The target is thiamine biosynthesis protein ThiS from Aliidiomarina minuta.

Target sequence: MIAQLVLFIIRRFPVQIIFNQQRLEISTGLSISALLEQQNIPIQGVAVAVNNEVIPRSLWQEVGIQEQDQVAVFQAVAGG

Starting antibody Fv, with each chain numbered sequentially: VH: QVQLEQSGAEVKKPGSSVKVSCKASGPILDDIVISWVRQAPGQGLEWMGRIVPYYGRTNYAQKFQGRVTFTADKSTATSYMELRSLKSEDTAVYYCARYKRSDDSESSRVWGLGTTVTVSS VL: DIVMTQSPLSLPVIPGEPASISCRSSQSLLDSNGNNRLDWYLQKPGQSPQLLIYLASNRASGVPDRFSGSGSGTDFTLTISRVEAEDVGVYYCLQQARNSPPTFGGGTKLEIK

In silico complex, binder last:
Amino acid sequence: MIAQLVLFIIRRFPVQIIFNQQRLEISTGLSISALLEQQNIPIQGVAVAVNNEVIPRSLWQEVGIQEQDQVAVFQAVAGG
Amino acid sequence: QVQLEQSGAEVKKPGSSVKVSCKASGPILDDIVISWVRQAPGQGLEWMGRIVPYYGRTNYAQKFQGRVTFTADKSTATSYMELRSLKSEDTAVYYCARYKRSDDSESSRVWGLGTTVTVSS
Amino acid sequence: DIVMTQSPLSLPVIPGEPASISCRSSQSLLDSNGNNRLDWYLQKPGQSPQLLIYLASNRASGVPDRFSGSGSGTDFTLTISRVEAEDVGVYYCLQQARNSPPTFGGGTKLEIK
């Protein structure tokens, strides 16, 4: 009973973001790496910008996505 | 080795806010993560969240979402944790801990000495 | 979240004898580089946590060689080959696995008996 109540009370507060110029609703606190996985984005040769700032791959696990963030995923051909 | 200097102890009344500082002895690099961890008397360590100071990006533990704000000032190499609407249960030692994501060595893991916050009427 | 289960909660030890502390994770901590992302800390009375072991098995500088870490995946052990009085305190494991918030084990209080 209590374990089921705790799981039910742990609710997601969805946030709205702009993902490659389309509106997307996601769970609060999702990291860049979790977002890419959720959207089935292959990560080879990929760069990610949040609000026009490129976030290095080494930080994709640490950077959380917030309400109204503009997230762009693009091919990093020039860097590759 | 980088050192973390935290602000001094604070005594607060319920309902007020506290802002704890954490100054690094070296510059804020783009691969630095600052975690905030607290420990209530006689209790274990509790992760409150993290900030990537270079980018100003935060991630809060769900328990603290809406009550805590992390900020950073790159020019002074100082990170801040502000906890609002304090309750007696918020009495704890508050630590900042620095992690360098591009470095797997022991030097990538540094803790401040802690800041005691006491919430009492 | 990755649940860290630490045992025992209390560990009374006779000086000079060995001690062993277990930490188990609900998910594998092995990353794609072959590192187990688990650290061990000691918090001596009245002090902040200090790093003992990083990435499961690497001893931090200044930590006596009587401390060792082992394990992989979900099961990890901190071993003290000969406990000394200065080893008193609370031991914590910490995981920093990918795509998960960091979590601590509940702690093990080591006491001299």
């Amino acid at each position: 009973m209590i374990a089921q109540l705790v799981l039910f009370i742990i609710r997601r507060f969805p946030v709205q973001i702009i993902f490659n110029q389309q509106r997307l609703e996601i769970s609060t606190g999702l990291s860049i790496s979790a977002l890419l996985e959720q959207q089935n984005i292959p990560i080879q040769g990929v760069a990610v910008a949040v609000n026009n700032e490129v976030i290095p791959r080494s930080l994709w696990q640490e950077v959380g996505i917030q309400e109204q963030d503009q997230v762009a995923v693009f091919q990093a051909v020039a860097g590759g | 080795q980088v050192q973390l200097e935290q602000s001094g102890a604070e005594v607060k009344k319920p309902g007020s806010s506290v802002k704890v500082s954490c100054k690094a002895s070296g510059p804020i690099l783009d691969d630095i993560v600052i975690s905030w961890v607290r420990q209530a008397p006689g209790q274990g360590l509790e992760w409150m969240g993290r900030i990537v100071p270079y980018y100003g990006r935060t991630n809060y533990a769900q328990k603290f979402q809406g009550r805590v704000t992390f900020t950073a000032d790159k020019s002074t190499a100082t990170s801040y944790m502000e906890l609002r609407s304090l309750k007696s249960e918020d009495t704890a030692v508050y630590y900042c801990a620095r992690y360098k994501r591009s470095d797997d060595s022991e030097s990538s893991r540094v803790w401040g000495l802690g800041t005691t916050v006491t919430v009492s009427s | 979240d990755i649940v860290m289960t630490q045992s025992p909660l209390s560990l009374p030890v006779i000086p000079g004898e060995p001690a062993s502390i277990s930490c188990r994770s609900s998910q594998s901590l092995l990353d794609s580089n072959g590192n187990n992302r688990l650290d061990w800390y000691l918090q001596k009375p009245g002090q902040s946590p200090q790093l003992l072991i990083y990435l499961a098995s690497n001893r931090a500088s200044g930590v006596p060689d009587r401390f060792s870490g082992s394990g992989s995946g979900t099961d990890f052990t901190l071993t003290i080959s000969r406990v000394e009085a200065e080893d008193v305190g609370v031991y914590y494991c910490l995981q920093q696995a990918r795509n998960s918030p960091p979590t601590f084990g509940g702690g093990t209080k080591l006491e001299i008996k």

Nothing here is measured in a lab: every structure, and every effect attributed to a mutant, is a computed prediction.

The first mutant carries heavy-chain p.Arg101Tyr, in CDR-H3. The starting design, which serves as the running best, has no reliably placed complex, so Arg101 has no assignable partner. The substitution is expected to reduce affinity. A neutral aromatic ring replaces a flexible positive side chain, but the mutant's placement is also uncertain, and no contact explains the loss.

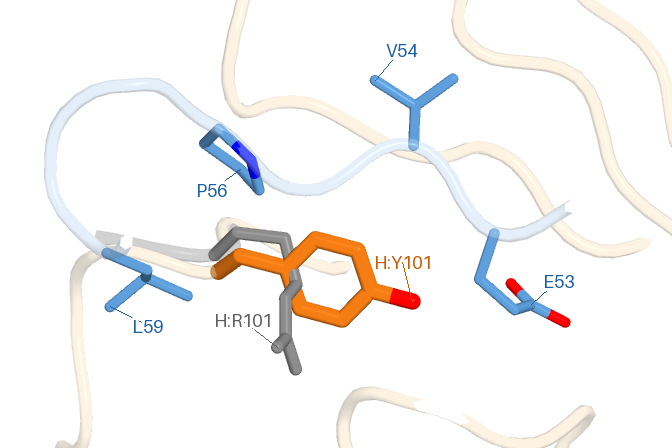
Heavy-chain p.Arg101Tyr with target Glu53, Val54, Pro56 and Leu59, the old binder overlaid on the new pose, with the old side chain gray, the new one orange and target residues blue. These views use one predicted model apiece and draw its polar contacts as dashes; the text follows the consensus of the predictions, so the two can differ.

Heavy-chain p.Val33Lys in CDR-H1 is paired with light-chain p.Arg98Tyr in CDR-L3, neither original residue having a known contact. Affinity is expected to fall. The mutant gains a charge in one loop and loses one in the other without settling on the target, and the two effects cannot be separated.

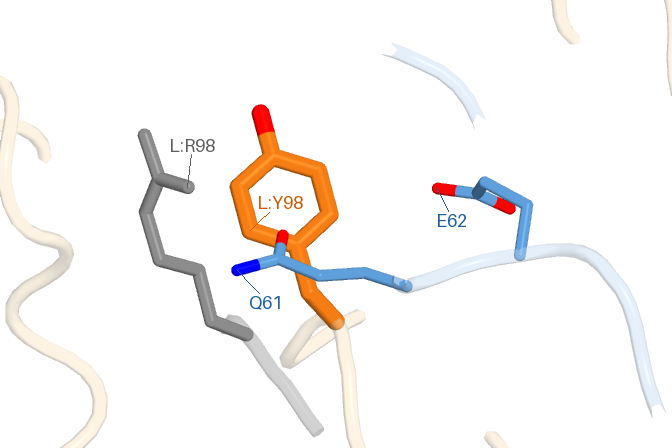
Light-chain p.Arg98Tyr with target Gln61 and Glu62.

Light-chain p.Ala97His and p.Arg98Asn alter adjacent CDR-L3 residues whose partners are undefined. Expected affinity is about the same as for the running best. Histidine and asparagine both offer hydrogen-bonding groups, yet no dependable binding geometry emerges, and the starting design is kept.

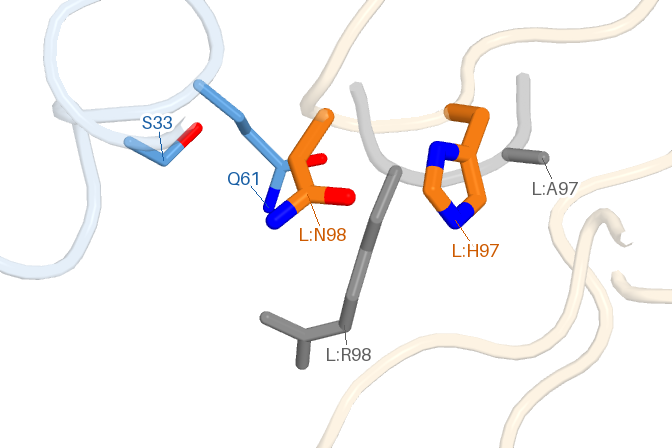
Light-chain p.Ala97His and p.Arg98Asn with target Ser33 and Gln61.

In CDR-H2, heavy-chain p.Tyr55Trp and p.Arg57Val enlarge an aromatic ring and trade a long positive side chain for a short nonpolar one. What the old residues touch is unknown at this stage. The pair is expected to reduce affinity. The complex remains unresolved, so the extra hydrophobicity has no identifiable partner and neither substitution can be singled out.

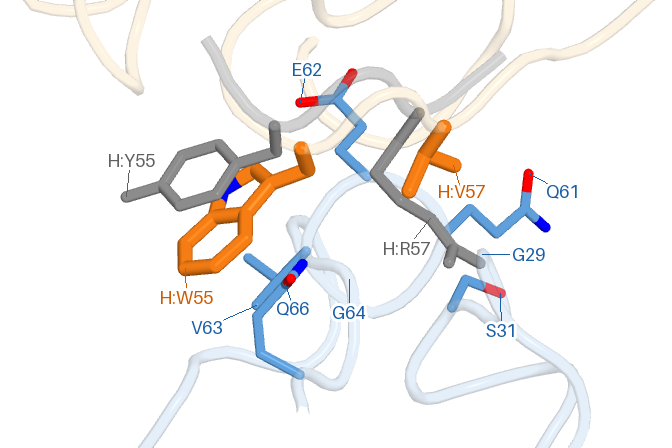
Heavy-chain p.Tyr55Trp and p.Arg57Val with target Gly29, Ser31, Gln61 to Gly64 and Gln66, the old binder overlaid on the new pose.

Heavy-chain p.Arg101Lys and light-chain p.Arg98Ile replace arginines in CDR-H3 and CDR-L3, both without established contacts. The mutant is expected to leave affinity essentially unchanged. Lysine retains the positive charge and isoleucine removes it, but the antibody still lacks a convincing position on the target. The pair is not carried forward.

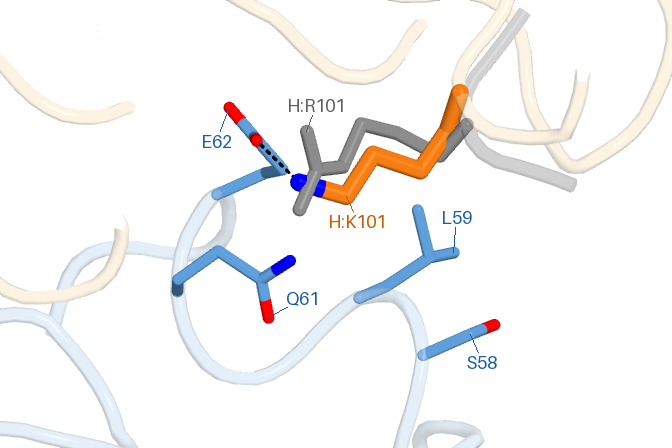
Heavy-chain p.Arg101Lys with target Ser58, Leu59, Gln61 and Glu62.

Heavy-chain p.Arg57Glu reverses a charge in CDR-H2, while heavy-chain p.Arg101Val removes one in CDR-H3. Neither arginine has a defined partner. Lower affinity is expected. A more negative binding surface might suit this target poorly, although with no trustworthy complex that is only an inference from chemistry.

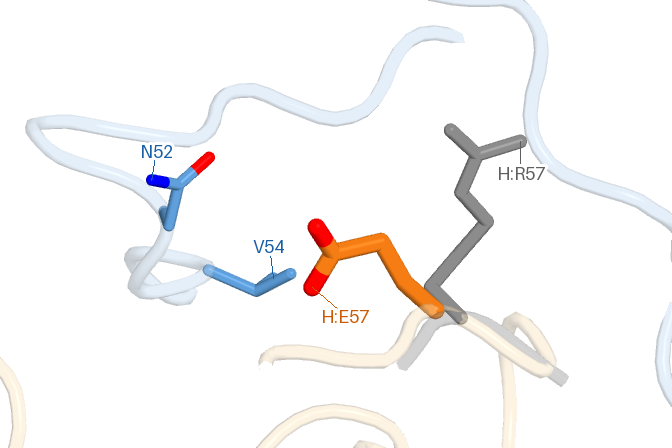
Heavy-chain p.Arg57Glu with target Asn52 and Val54, the old binder overlaid on the new pose.

Heavy-chain p.Asp103Gly removes an acidic CDR-H3 side chain that has no assignable contact. The substitution is expected to reduce affinity. Glycine gives the backbone more freedom, which can let a loop adapt or simply leave it less ordered. The mutant's placement is too uncertain to show which applies.

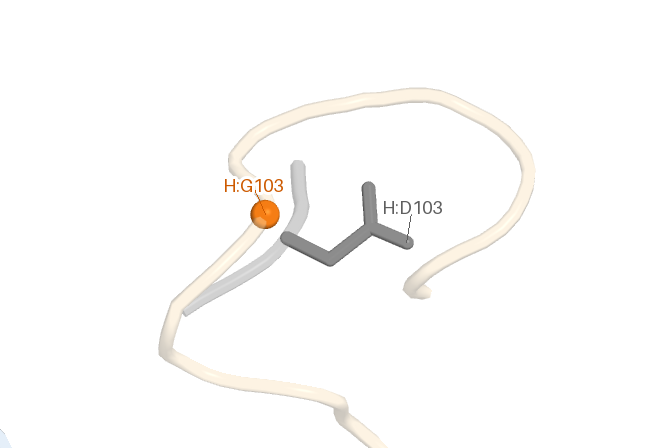
Heavy-chain p.Asp103Gly, with no target residue near enough to draw.

Heavy-chain p.Arg50Lys and p.Tyr55His exchange CDR-H2 residues of unknown contacts for smaller relatives. No appreciable change in affinity is expected. A positive charge and an aromatic ring both survive, but the binding mode stays undefined, so this says little about what an established interface would tolerate. The starting design remains the running best.

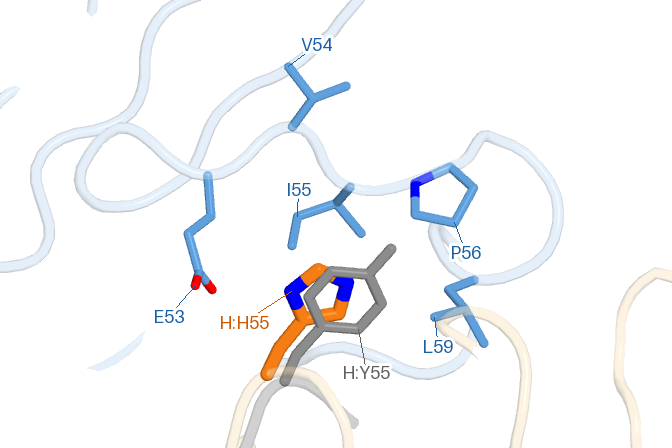
Heavy-chain p.Tyr55His with target Glu53, Val54, Ile55, Pro56 and Leu59.

Heavy-chain p.Arg101Lys and p.Asp103Gly come together in CDR-H3, where neither original residue has a defined partner. This mutant is expected to enhance affinity greatly, and it becomes the running best. The complex now takes a definite shape. Lys101 lies against target Leu59 and Glu62, hydrogen-bonds to Gln61 and forms a salt bridge with Glu62, while Gly103 only grazes target Ser58.

Lysine suits this helical patch because its hydrocarbon stem can cover leucine while its amine meets glutamate. Glycine may let the loop bend into place, or remove a negative charge unwelcome near Glu62. The gain seems to depend on the combination, since Gly103 alone is unfavorable and Lys101 brings no benefit when paired with light-chain Ile98.

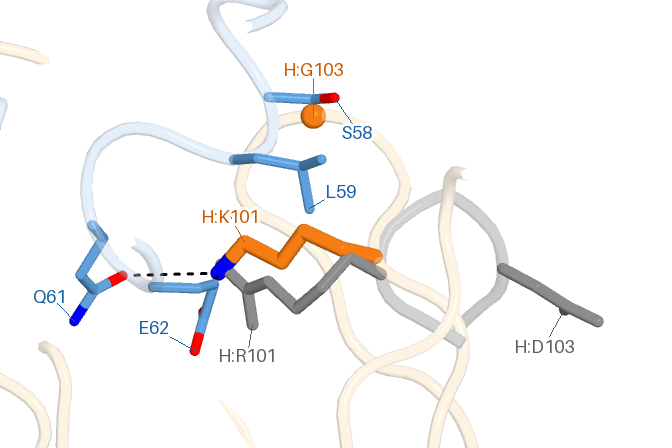
Heavy-chain p.Arg101Lys and p.Asp103Gly with target Ser58, Leu59, Gln61 and Glu62.

Heavy-chain p.Ile32Val trims a methyl group from a CDR-H1 residue that makes no consistent contact with the target. A large reduction in affinity is expected. The mutant no longer docks reliably, which direct contacts do not explain. Ile32 may support the loops from within, where even a small cavity could shift the residues that do reach the target.

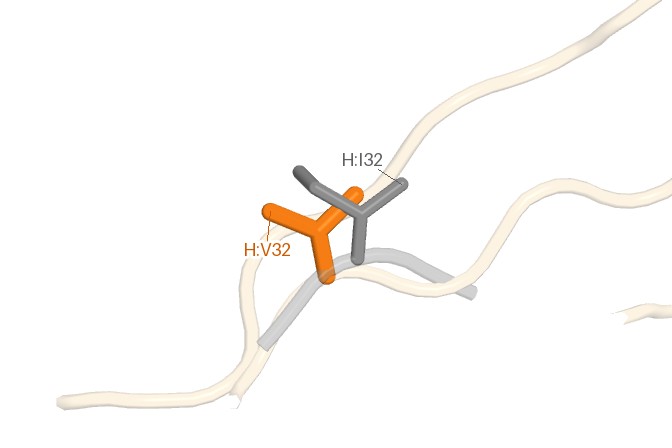
Heavy-chain p.Ile32Val, with no target residue near enough to draw.

Heavy-chain p.Tyr55Arg replaces the CDR-H2 ring that rests on target Glu53, Ile55, Pro56 and Leu59. It is expected to reduce affinity sharply. The defined complex is lost, leaving Arg55 with no dependable contacts. Although Glu53 offers an opposite charge, the patch is mostly nonpolar, and a broad ring probably covers it better than a flexible charged chain can.

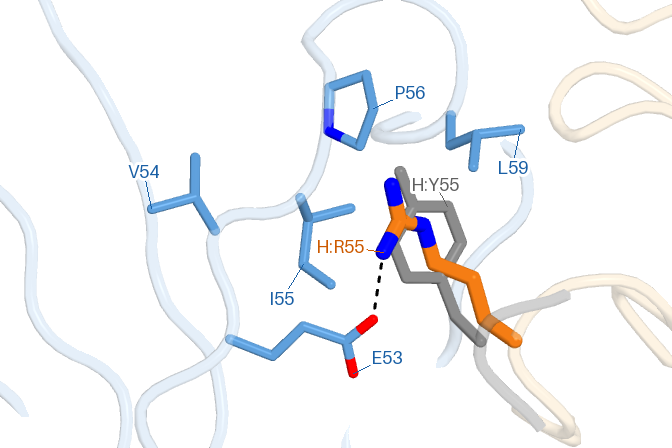
Heavy-chain p.Tyr55Arg with target Glu53, Val54, Ile55, Pro56 and Leu59.

Heavy-chain p.Lys101Arg is combined with light-chain p.Arg98His. Lys101 engages target Leu59, Gln61 and Glu62, while Arg98 leans on target Gln61 and hydrogen-bonds to Ser33 through its backbone. Affinity is expected to drop steeply. Neither new residue can be placed with confidence. Arginine keeps the charge at position 101, but its wider tip may fit poorly where lysine sits. That would agree with the unfavorable result for Gly103 alongside Arg101 earlier, though His98 could also contribute.

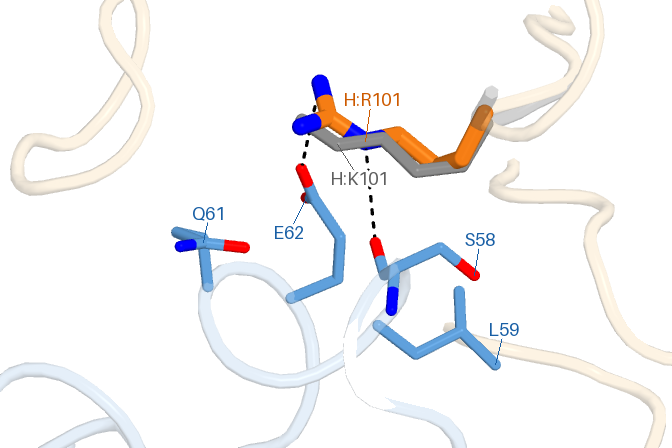
Heavy-chain p.Lys101Arg with target Ser58, Leu59, Gln61 and Glu62.

Heavy-chain p.Tyr55Val and p.Asn59Ser shorten two CDR-H2 side chains. Tyr55 covers the target patch around Ile55, Pro56 and Leu59, and Asn59 sits against target Gly64. The mutant is expected to reduce affinity severely, and its position on the target becomes uncertain. Valine is nonpolar but probably too short to span the surface that tyrosine covers. This fits the loss with arginine at the same position, although the serine may share responsibility.

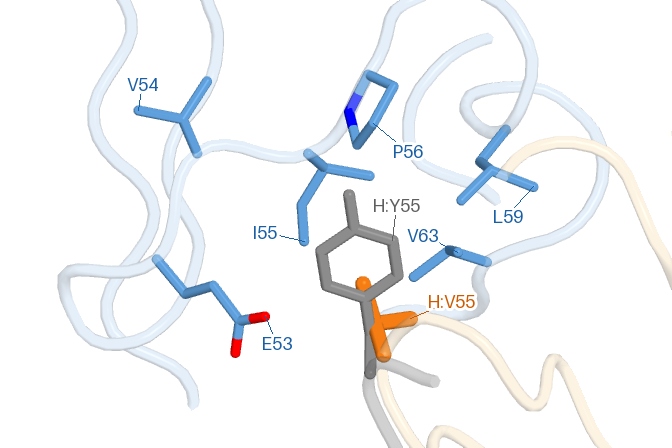
Heavy-chain p.Tyr55Val with target Glu53, Val54, Ile55, Pro56, Leu59 and Val63.

Heavy-chain p.Tyr99Lys in CDR-H3 accompanies light-chain p.Gln96Ser in CDR-L3. Tyr99 both touches and hydrogen-bonds to target Glu62, and the backbone of Gln96 hydrogen-bonds to target Gln61. The pair is expected to enhance affinity, and both substitutions enter the running best. Lys99 forms a salt bridge with Glu62, while Ser96 preserves the backbone bond to Gln61. Heavy-chain Lys101 loses its hydrogen bond to Gln61 in this model. A charged partner for the glutamate is a plausible source of the gain, but the smaller serine may also help, and neither substitution is tested alone.

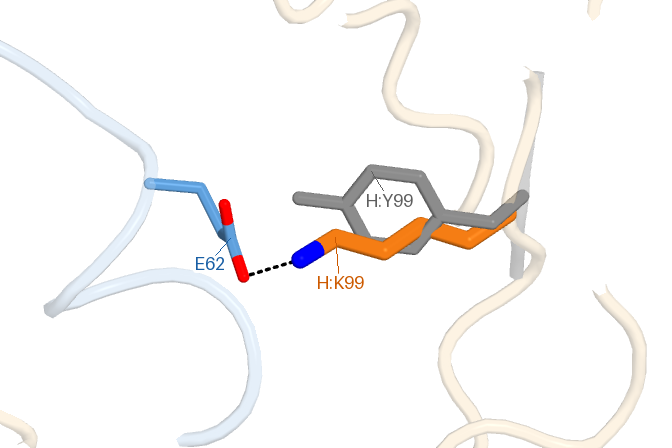
Heavy-chain p.Tyr99Lys with target Glu62.

Heavy-chain p.Asp31Asn turns an acid into a similarly sized amide at a CDR-H1 position with no persistent target contact. Enhanced affinity is expected, making this mutant the running best. Asn31 also has no regular partner on the target, so contacts do not account for the gain. Removing a negative charge may ease the approach to an acidic surface, or the amide may subtly change the loop's shape.

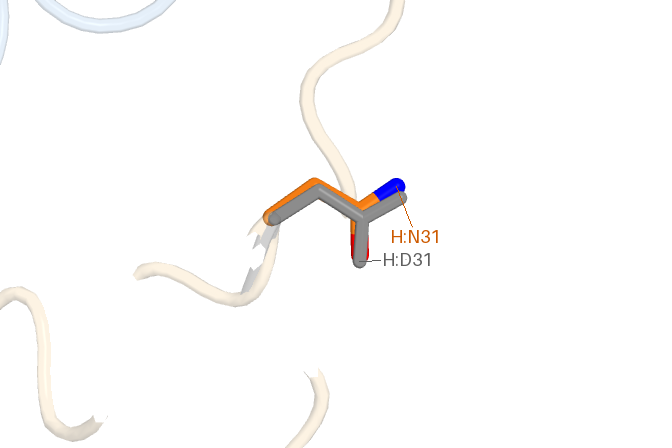
Heavy-chain p.Asp31Asn, with no target residue near enough to draw.

Light-chain p.Arg98Ile changes a CDR-L3 residue whose contact in the running best is a backbone hydrogen bond to target Ser33. Expected affinity holds about level, and arginine is retained. Ile98 keeps that bond and adds packing against target Gln61 without a net benefit. A backbone interaction can survive a change of side chain, which probably explains the tolerance. It may not extend to every residue, as the unfavorable tyrosine and histidine mutants each carry a second substitution that obscures the cause.

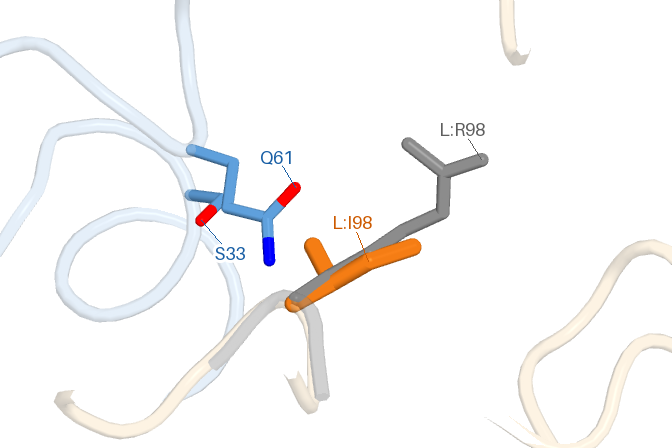
Light-chain p.Arg98Ile with target Ser33 and Gln61.

Heavy-chain p.Ser108Ile puts a branched nonpolar side chain in place of a CDR-H3 serine that does not regularly touch the target. This is expected to reduce affinity, so the serine stays. Ile108 finds no lasting target contact either. Its bulk may disturb the loop that presents Lys99 and Lys101, but the contacts give no direct explanation.

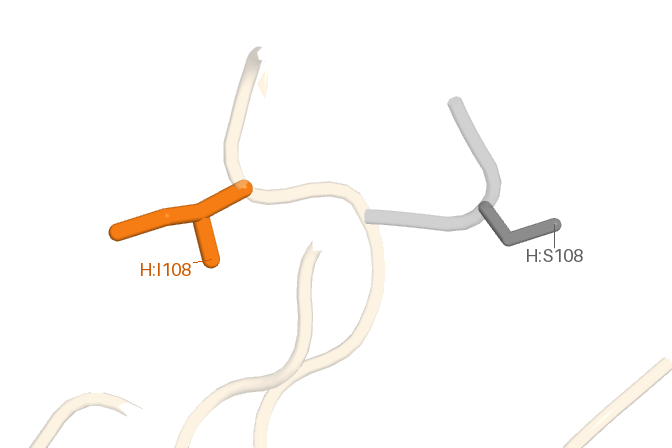
Heavy-chain p.Ser108Ile, with no target residue near enough to draw, the old binder overlaid on the new pose.

The best design overall carries heavy-chain p.Asp31Asn, p.Tyr99Lys, p.Arg101Lys and p.Asp103Gly, together with light-chain p.Gln96Ser. It has a confidently modelled interface and is expected to have far higher affinity than the starting design.

Final sequence: VH: QVQLEQSGAEVKKPGSSVKVSCKASGPILDNIVISWVRQAPGQGLEWMGRIVPYYGRTNYAQKFQGRVTFTADKSTATSYMELRSLKSEDTAVYYCARKKKSGDSESSRVWGLGTTVTVSS VL: DIVMTQSPLSLPVIPGEPASISCRSSQSLLDSNGNNRLDWYLQKPGQSPQLLIYLASNRASGVPDRFSGSGSGTDFTLTISRVEAEDVGVYYCLQSARNSPPTFGGGTKLEIK

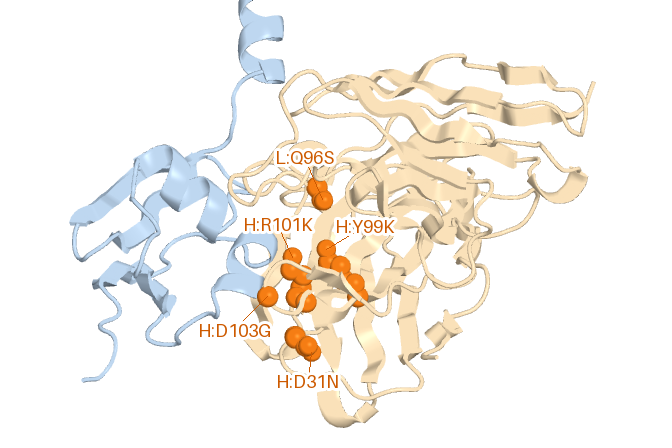
The whole final complex, with the target pale blue, the binder pale orange and the side chains that differ from the start shown as orange spheres.

The predictions favor a binder that surrounds target Glu62 with positive side chains and meets neighboring Gln61 with hydrogen bonds. Heavy-chain Arg50, Lys99 and Lys101 all form salt bridges with Glu62, and heavy-chain Val33 and Val52 pack against it. Target Gln61 bonds to light-chain Arg37, to the backbone of light-chain Ser96 and Ala97 and, once again in the final model, to heavy-chain Lys101. Lysine is the favored residue at heavy-chain position 101, in company with glycine at 103.

Beside this charged center, the predictions favor an aromatic ring over target Ile55, Pro56 and Leu59, supplied by heavy-chain Tyr55. Polar side chains line the rest of the site. Heavy-chain Arg57 pairs with target Asp69, heavy-chain Thr58 bonds to target Gln66, and heavy-chain Asn59 bonds to the backbone of target Gly29. Light-chain Asn99 bonds to target Ser33 and Glu37, while light-chain position 98 reaches Ser33 through its backbone and accepts either arginine or isoleucine.

The predictions disfavor a charged residue, and probably a short one, at heavy-chain position 55, as well as trimming heavy-chain Ile32 or placing isoleucine at heavy-chain position 108, even though those last two positions make no steady contact. They lean toward fewer acidic residues in the heavy-chain loops, depending on context: neutral Asn31 is favored, whereas removing Asp103 helps only alongside Lys101. Heavy-chain Glu106 still sits close to the like charge of target Glu62, a possible repulsion that remains untested.